User: The target is sporulation protein YqfC from Thermoactinomycetaceae.

Target sequence: MRKIGDHLKKTASNWLDIPQDVATNVPRVMITGSHRVHVVNHLGVVRFRDTEIRIKTVKETLFITGKGLTIQAIHSEELWVEGEIAEVKFGE

Starting antibody Fv: VH: QVQLVQSGAEVKKPGSSVKVSCKASGGSVINRPLHWVRQAPGQGLEYLGYILMFLEYANYNEKFKGRVTITADKSTSTAYMELSSLRSEDTAVYYCARLDFSSFFNNPDYWGQGTMVTVSS VL: DVVMTQSPLSLPVTLGQPASISCRSSQSVDPSSGLTTLYWFQQRPGQSPRRLIYKISNRDSGVPDRFSGSGSGTDFTLKISRVEAEDVGVYYCMQRHRSNLTFGQGTKLEIK

Folding the sequences together gives this model.
Amino acid sequence: MRKIGDHLKKTASNWLDIPQDVATNVPRVMITGSHRVHVVNHLGVVRFRDTEIRIKTVKETLFITGKGLTIQAIHSEELWVEGEIAEVKFGE
Amino acid sequence: QVQLVQSGAEVKKPGSSVKVSCKASGGSVINRPLHWVRQAPGQGLEYLGYILMFLEYANYNEKFKGRVTITADKSTSTAYMELSSLRSEDTAVYYCARLDFSSFFNNPDYWGQGTMVTVSS
Amino acid sequence: DVVMTQSPLSLPVTLGQPASISCRSSQSVDPSSGLTTLYWFQQRPGQSPRRLIYKISNRDSGVPDRFSGSGSGTDFTLKISRVEAEDVGVYYCMQRHRSNLTFGQGTKLEIK
Repeated sequence: MRKIGDHLKKTASNWLDIPQDVATNVPRVMITGSHRVHVVNHLGVVRFRDTEIRIKTVKETLFITGKGLTIQAIHSEELWVEGEIAEVKFGE
Repeated sequence: QVQLVQSGAEVKKPGSSVKVSCKASGGSVINRPLHWVRQAPGQGLEYLGYILMFLEYANYNEKFKGRVTITADKSTSTAYMELSSLRSEDTAVYYCARLDFSSFFNNPDYWGQGTMVTVSS
Repeated sequence: DVVMTQSPLSLPVTLGQPASISCRSSQSVDPSSGLTTLYWFQQRPGQSPRRLIYKISNRDSGVPDRFSGSGSGTDFTLKISRVEAEDVGVYYCMQRHRSNLTFGQGTKLEIK
């Protein structure tokens, strides 16, 4: 199922629009090591503590948990988190 | 270019409060941390904390927690640092600065001109 | 709490000669983390501070190449290969640890 589903999505997206994650407003989360998280296509920060950041996306809430969390920059579509990252997860 | 313009010098009595403003212009300051640093006459630099103005989220040096409050007005791109229960030891030049200490970026620093706060009887 | 100790606190130097400023931290700078690192600042007389070196050894834009930073662990050094008159001022090391910043006490560089 994953192979077939991924292939069908990729094929359809290539035909309609090359930057598919931008076109669909799907959040993109890039984690570097255990200390950096870059989020693209977010819909805003709904909670910020140095131990937990909650970020709204199209359907899910993105949770970043850890210690000493900071937001180093935030724009309308991108944000950059630094800290000791314990978990990055999607939830309701 | 980013410019940070601070409010003028103040003379205060012990036990009172002071509120220093820092108005930002030229570039994206509200969406990155803006830091506050002070320097007593003839002394070194001391860190107070930062604010991310876009979220109105402030973080403080534990040494000053409870006495310092950092706030912002996003509509005017202005940050404020308020220090309460002033003592003579709080006499210093207070700076705001846009500093990049992140692992993501390498942006130049920008400093306000400093605000002298004198606490005397 | 992090303590940053600079040496010397006063540094008279002859024009054109090298200068070296040491900075020691009470807590190690972890090279595997982007959360803890070391910076150098310059404050010329009557001016606001200016960052010279970020992340131990990288010069900021517009900083002359006669300035270099080095070190690891708890011991760090700022070097000026040939001191010029415009280098007069106070130099601070600073360690970032998470969201907190700790400055050294400063080293006053003077021309002899």

Model: All the structures and binding outcomes here are computer predictions, not measurements.

User: Numbering the antibody's heavy chain (HC) and light chain (LC) each sequentially, does lysine in place of HC Leu52 leave the target bound more firmly than the starting design does?

Model: No, far less firmly, by prediction. In the starting design, our parent for now, this CDR-H2 leucine rests against the target's Ile71 and Ile74. With lysine, the antibody has no reliable placement on the target. The likely trouble is that a charged group must give up water to sit among hydrocarbon side chains that offer nothing in return.

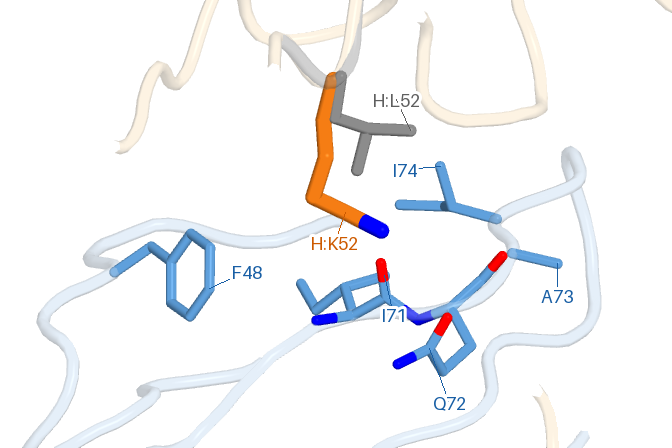
Lysine (orange) in place of HC Leu52 (gray), overlaid on the parent's pose, with target Phe48, Ile71, Gln72, Ala73 and Ile74 in blue. Here and below, any dashes link polar atoms that lie close in one sampled model; the text follows the consensus of the predictions, so the two can differ.

User: Does arginine in place of LC Leu35 cost us anything in binding?

Model: No cost; predicted binding holds, and without a gain the parent stays. This CDR-L1 leucine lies against the target's His35, Glu82, Gly83 and Glu84, whereas arginine keeps only Glu84. Elsewhere, LC Arg96 loses its salt bridge to target Glu82, HC Phe104 leaves target Gln72, and LC Arg98 comes near the similarly charged target Lys67. The contacts don't explain why all this is tolerated.

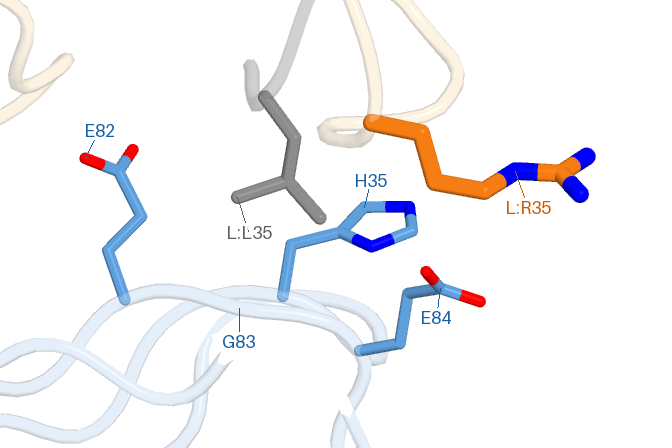
Arginine in place of LC Leu35, with target His35, Glu82, Gly83 and Glu84.

User: What's the binding verdict on glutamate in place of HC Phe105?

Model: Indifferent: no real change is predicted, so phenylalanine stays. Its ring, in CDR-H3, meets the target's Ala73 and Trp80, while glutamate finds no lasting partner. The variant also loses the hydrogen bond from HC Ser103 to target Arg36, the contact of HC Phe104 with target Val81, and the bridge from LC Arg96 to target Glu82. LC Arg98 again approaches target Lys67. The outcome is milder than these changes would suggest.

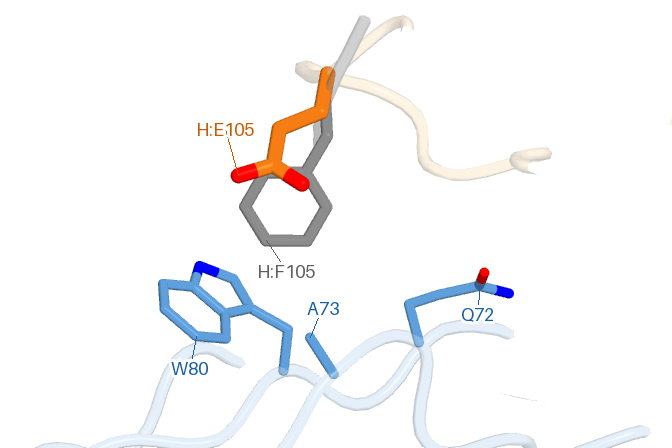
Glutamate in place of HC Phe105, with target Gln72, Ala73 and Trp80.

User: I'm curious whether tyrosine in place of HC Ser102 holds the target more firmly than the parent does.

Model: No, the predicted hold is much weaker. The small CDR-H3 serine sits against target Gln72, and the tyrosine variant settles into no dependable bound arrangement. There may simply be too little room for an aromatic ring.

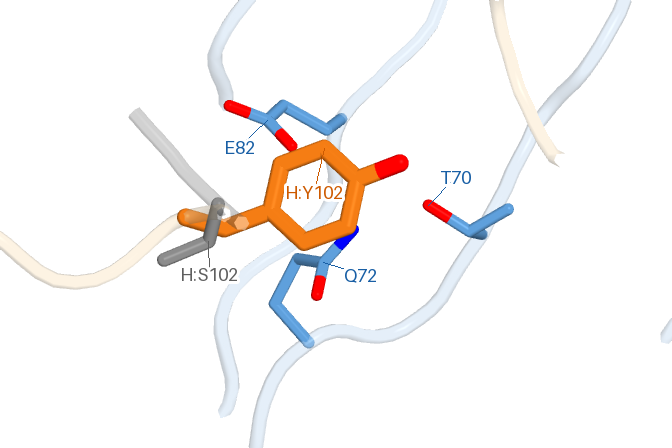
Tyrosine in place of HC Ser102, overlaid on the parent's pose, with target Thr70, Gln72 and Glu82.

User: Do we give up any binding with serine in place of HC Tyr50?

Model: Yes, a great deal of predicted binding is lost. This CDR-H2 tyrosine only grazes target Thr70, yet with serine the complex cannot be modelled with confidence. So faint a contact doesn't account for the loss, though the tyrosine may help support the neighboring loops.

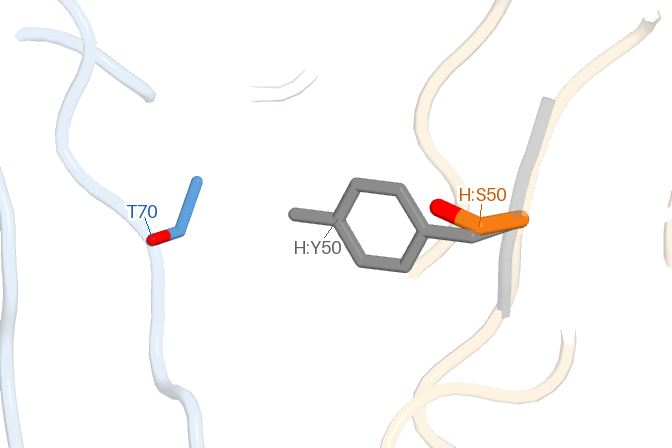
Serine in place of HC Tyr50, overlaid on the parent's pose, with target Thr70.

User: And the verdict on phenylalanine in place of HC Tyr50?

Model: Unfavorable: far weaker computed binding. Where the parent brushes target Thr70, this variant has no trustworthy pose. Phenylalanine keeps the ring and lacks only the hydroxyl, which suggests that this hydrogen-bonding group matters.

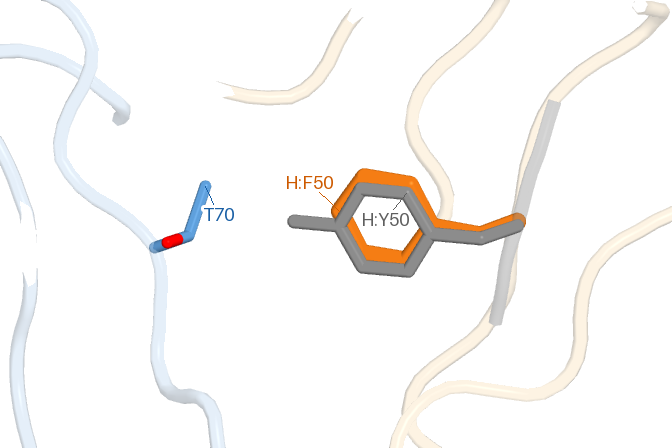
Phenylalanine in place of HC Tyr50, overlaid on the parent's pose, with target Thr70.

User: Is the target bound more firmly with leucine in place of HC Tyr50?

Model: No, much less firmly in the prediction, so tyrosine stays. The light touch on target Thr70 again gives way to an uncertain pose. Leucine offers hydrophobic bulk, phenylalanine a ring and serine a short-reach hydroxyl, and none suffices. The position seems to need a hydroxyl held at tyrosine's length.

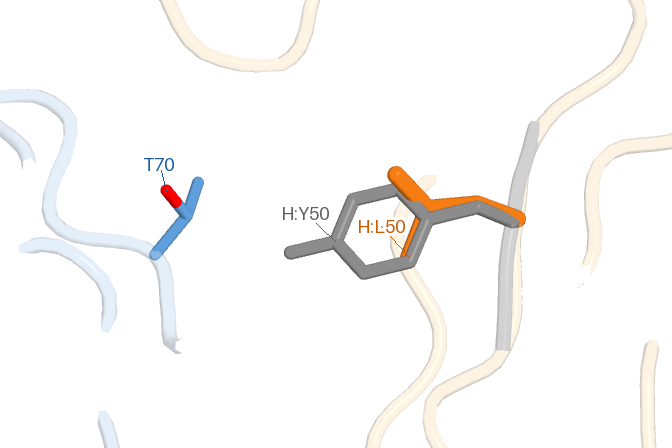
Leucine in place of HC Tyr50, overlaid on the parent's pose, with target Thr70.

User: Does valine in place of HC Leu52 cost us anything?

Model: Yes, predicted binding drops, though less than with lysine, and leucine is kept. Leucine nestles against the target's Ile71 and Ile74, but valine, a carbon shorter, scarcely reaches them. This patch apparently needs reach as well as nonpolar character.

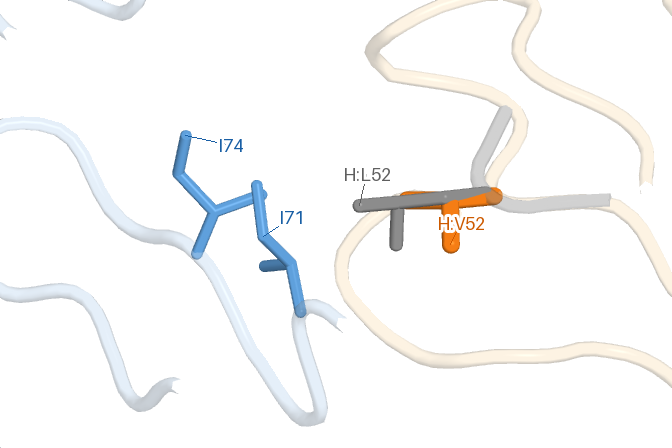
Valine in place of HC Leu52, with target Ile71 and Ile74.

User: What's the binding verdict on leucine in place of LC Arg96?

Model: Unfavorable: binding is expected to be far weaker. The CDR-L3 arginine forms a salt bridge with target Glu82, which leucine cannot do, and no convincing complex emerges. The bridge may not be the whole reason, since the LC Arg35 and HC Glu105 variants lose it without penalty. Arginine's length or polarity may also help organize the surrounding loops.

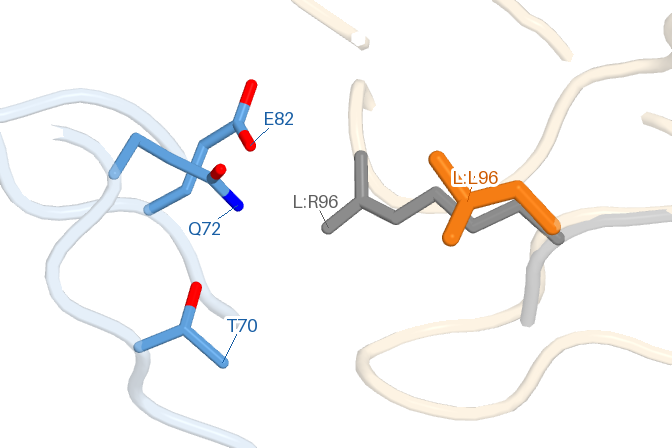
Leucine in place of LC Arg96, overlaid on the parent's pose, with target Thr70, Gln72 and Glu82.

User: I'd like your insight on whether isoleucine in place of HC Asn31 gives a firmer hold than the parent.

Model: No, the modelled hold is far looser. This CDR-H1 asparagine lies against target Ile74, hydrogen-bonds to that residue's backbone through both its own backbone and its side chain, and also bonds to target His75. The isoleucine variant cannot be placed reliably. Losing the amide, and adding a branch beside the backbone, probably upsets this pairing with the target's strand.

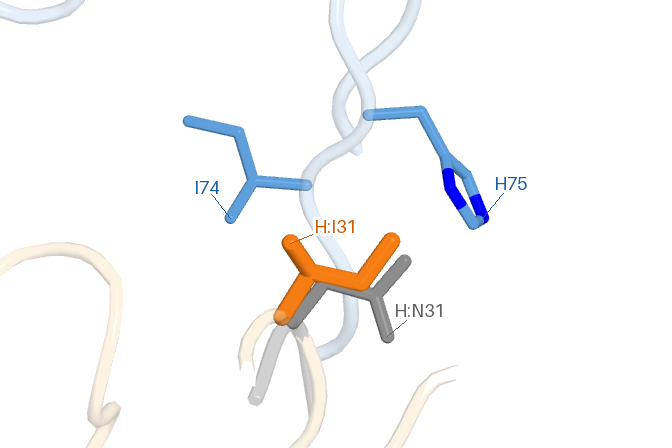
Isoleucine in place of HC Asn31, overlaid on the parent's pose, with target Ile74 and His75.

User: Is there a binding cost to phenylalanine in place of HC Leu55?

Model: No cost; computed binding is about level, and the parent is unchanged. The CDR-H2 leucine touches target Val45. Phenylalanine extends that contact to the target's Phe48, Ile71 and Ile74, and HC Leu52 now meets Phe48 too. This hydrophobic patch seems to accommodate a larger side chain without rewarding it.

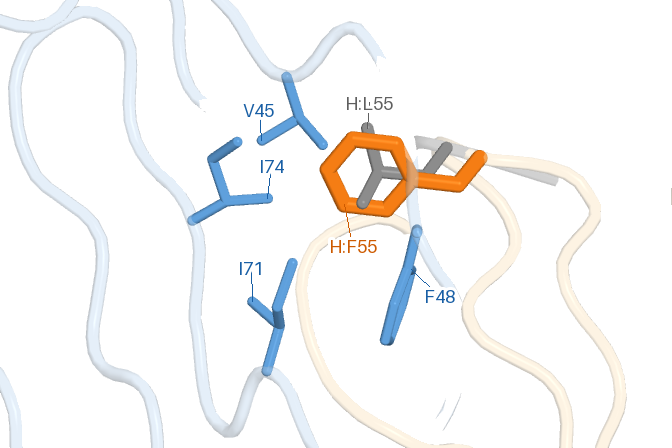
Phenylalanine in place of HC Leu55, with target Val45, Phe48, Ile71 and Ile74.

User: What's the verdict on isoleucine in place of HC Phe101?

Model: Favorable: stronger predicted binding, and this variant becomes the parent. Neither CDR-H3 residue touches much, with phenylalanine skimming target Glu82 and isoleucine skimming target Gln72. However, HC Tyr50 gains a hydrogen bond to target Thr70. The benefit may be indirect, with the smaller side chain letting the tyrosine settle into place, which fits the apparent importance of its hydroxyl.

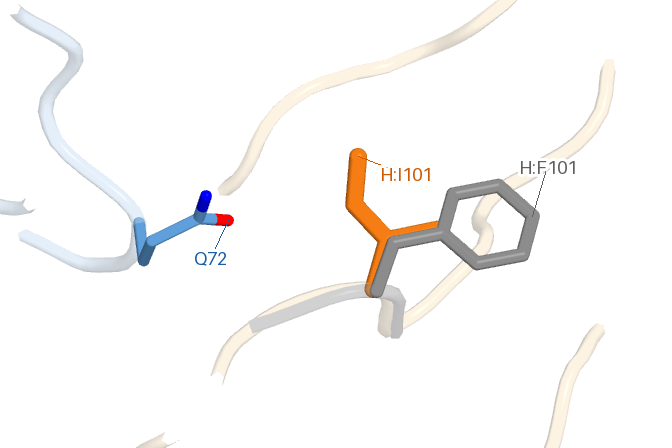
Isoleucine in place of HC Phe101, with target Gln72.

User: On this new parent, does tyrosine in place of HC Ser102 leave the target bound more firmly?

Model: No, it is again predicted to bind far less firmly. Serine still lies against target Gln72, and tyrosine still leaves the pose unresolved. Changing the neighboring residue doesn't rescue the substitution, which supports the idea that space here is tight.

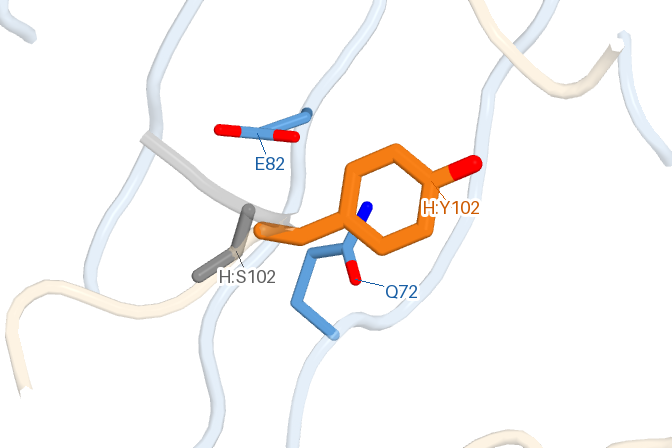
Tyrosine in place of HC Ser102, overlaid on the parent's pose, with target Gln72 and Glu82.

User: Does leucine in place of HC Phe105 cost us any binding?

Model: Yes, modelled binding is lost, so phenylalanine remains. In this parent the ring contacts the target's Gln72, Ala73 and Trp80. Leucine makes no persistent contact, and HC Phe104 slips off target Val81. Yet glutamate sheds similar contacts harmlessly in the earlier parent, so lost packing alone doesn't explain the result. The difference could lie in the side chain or in the parent.

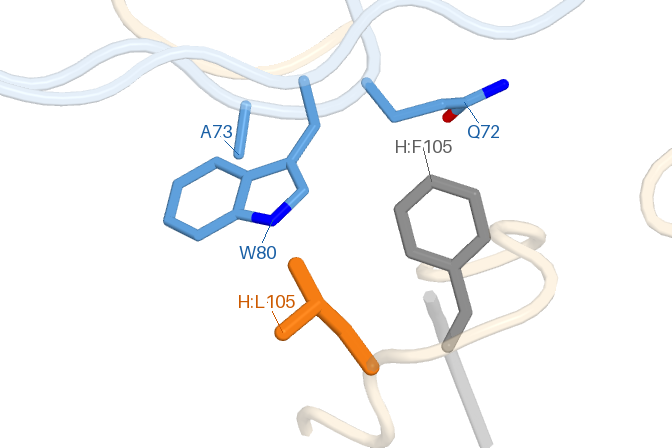
Leucine in place of HC Phe105, with target Gln72, Ala73 and Trp80.

User: What's the binding verdict on tyrosine in place of LC Arg98?

Model: Favorable: binding is computed to be stronger, and the substitution joins HC Ile101 in the parent. The CDR-L3 arginine forms a salt bridge with target Glu84. Tyrosine instead lies against both Glu84 and target Gly68, while HC Leu52 regains contact with target Ile74. An exposed salt bridge is often worth little, so a ring covering the glycine may be a good trade. Removing a positive charge near target Lys67 might also help.

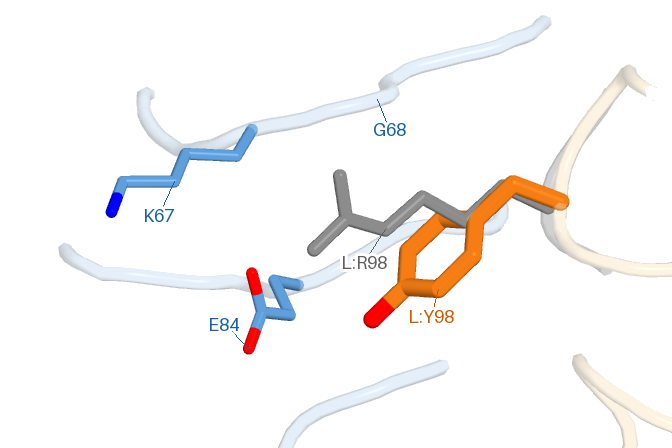
Tyrosine in place of LC Arg98, with target Lys67, Gly68 and Glu84.

User: I'm curious whether alanine in place of HC Phe54 holds the target more firmly than this parent does.

Model: Yes, more firmly, by prediction, and it is carried forward. The CDR-H2 phenylalanine leans on target Ile74, which alanine hardly reaches. Reduced contact doesn't explain a gain, though removing the ring might let the loop sit more comfortably against the hydrophobic patch.

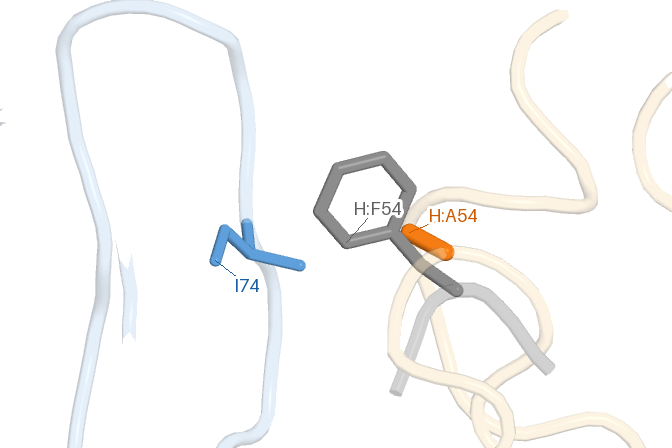
Alanine in place of HC Phe54, with target Ile74.

User: Which design comes out best overall?

Model: The one with isoleucine in place of HC Phe101, tyrosine in place of LC Arg98 and alanine in place of HC Phe54. It is predicted to bind far better than the starting design, with a confidently modelled interface.

Its sequence: VH: QVQLVQSGAEVKKPGSSVKVSCKASGGSVINRPLHWVRQAPGQGLEYLGYILMALEYANYNEKFKGRVTITADKSTSTAYMELSSLRSEDTAVYYCARLDISSFFNNPDYWGQGTMVTVSS VL: DVVMTQSPLSLPVTLGQPASISCRSSQSVDPSSGLTTLYWFQQRPGQSPRRLIYKISNRDSGVPDRFSGSGSGTDFTLKISRVEAEDVGVYYCMQRHYSNLTFGQGTKLEIK

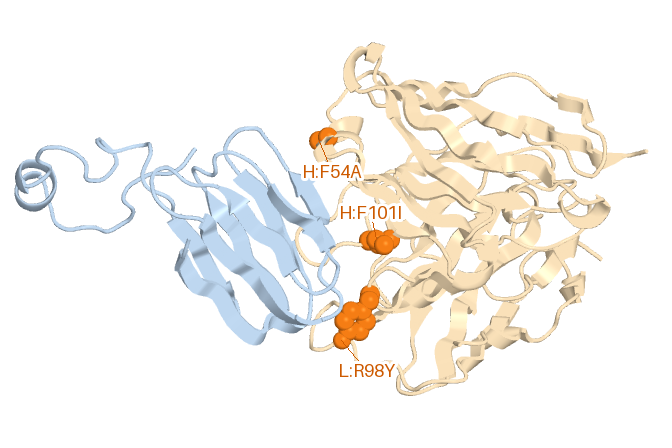
The whole final complex, with the target pale blue, the antibody pale orange, and HC Ala54, HC Ile101 and LC Tyr98 as orange spheres.

User: So what does this target want from a binder?

Model: The predictions favor nonpolar side chains with enough reach on the target's Val45, Phe48, Ile71 and Ile74, supplied by HC Leu52, HC Leu55 and the ring of HC Tyr57. They favor precise hydrogen bonding along the strand, with asparagine at HC 31 for the backbone of target Ile74 and tyrosine at HC 50 near target Thr70. Around target Trp80 and Glu82, HC Phe104 and Phe105 provide aromatic packing, HC Ser103 hydrogen bonds, and LC Arg96 a positive charge. At LC 98, tyrosine is preferred to arginine, covering target Gly68 and, in the final design, hydrogen-bonding to target Glu84.

They also favor restraint in size: alanine at HC 54, isoleucine at HC 101 and serine at HC 102 each do better than the aromatic alternative. The substitutions to avoid are lysine or valine at HC 52, tyrosine at HC 102, leucine at HC 105, serine, leucine or phenylalanine at HC 50, and aliphatic replacements for HC Asn31 or LC Arg96.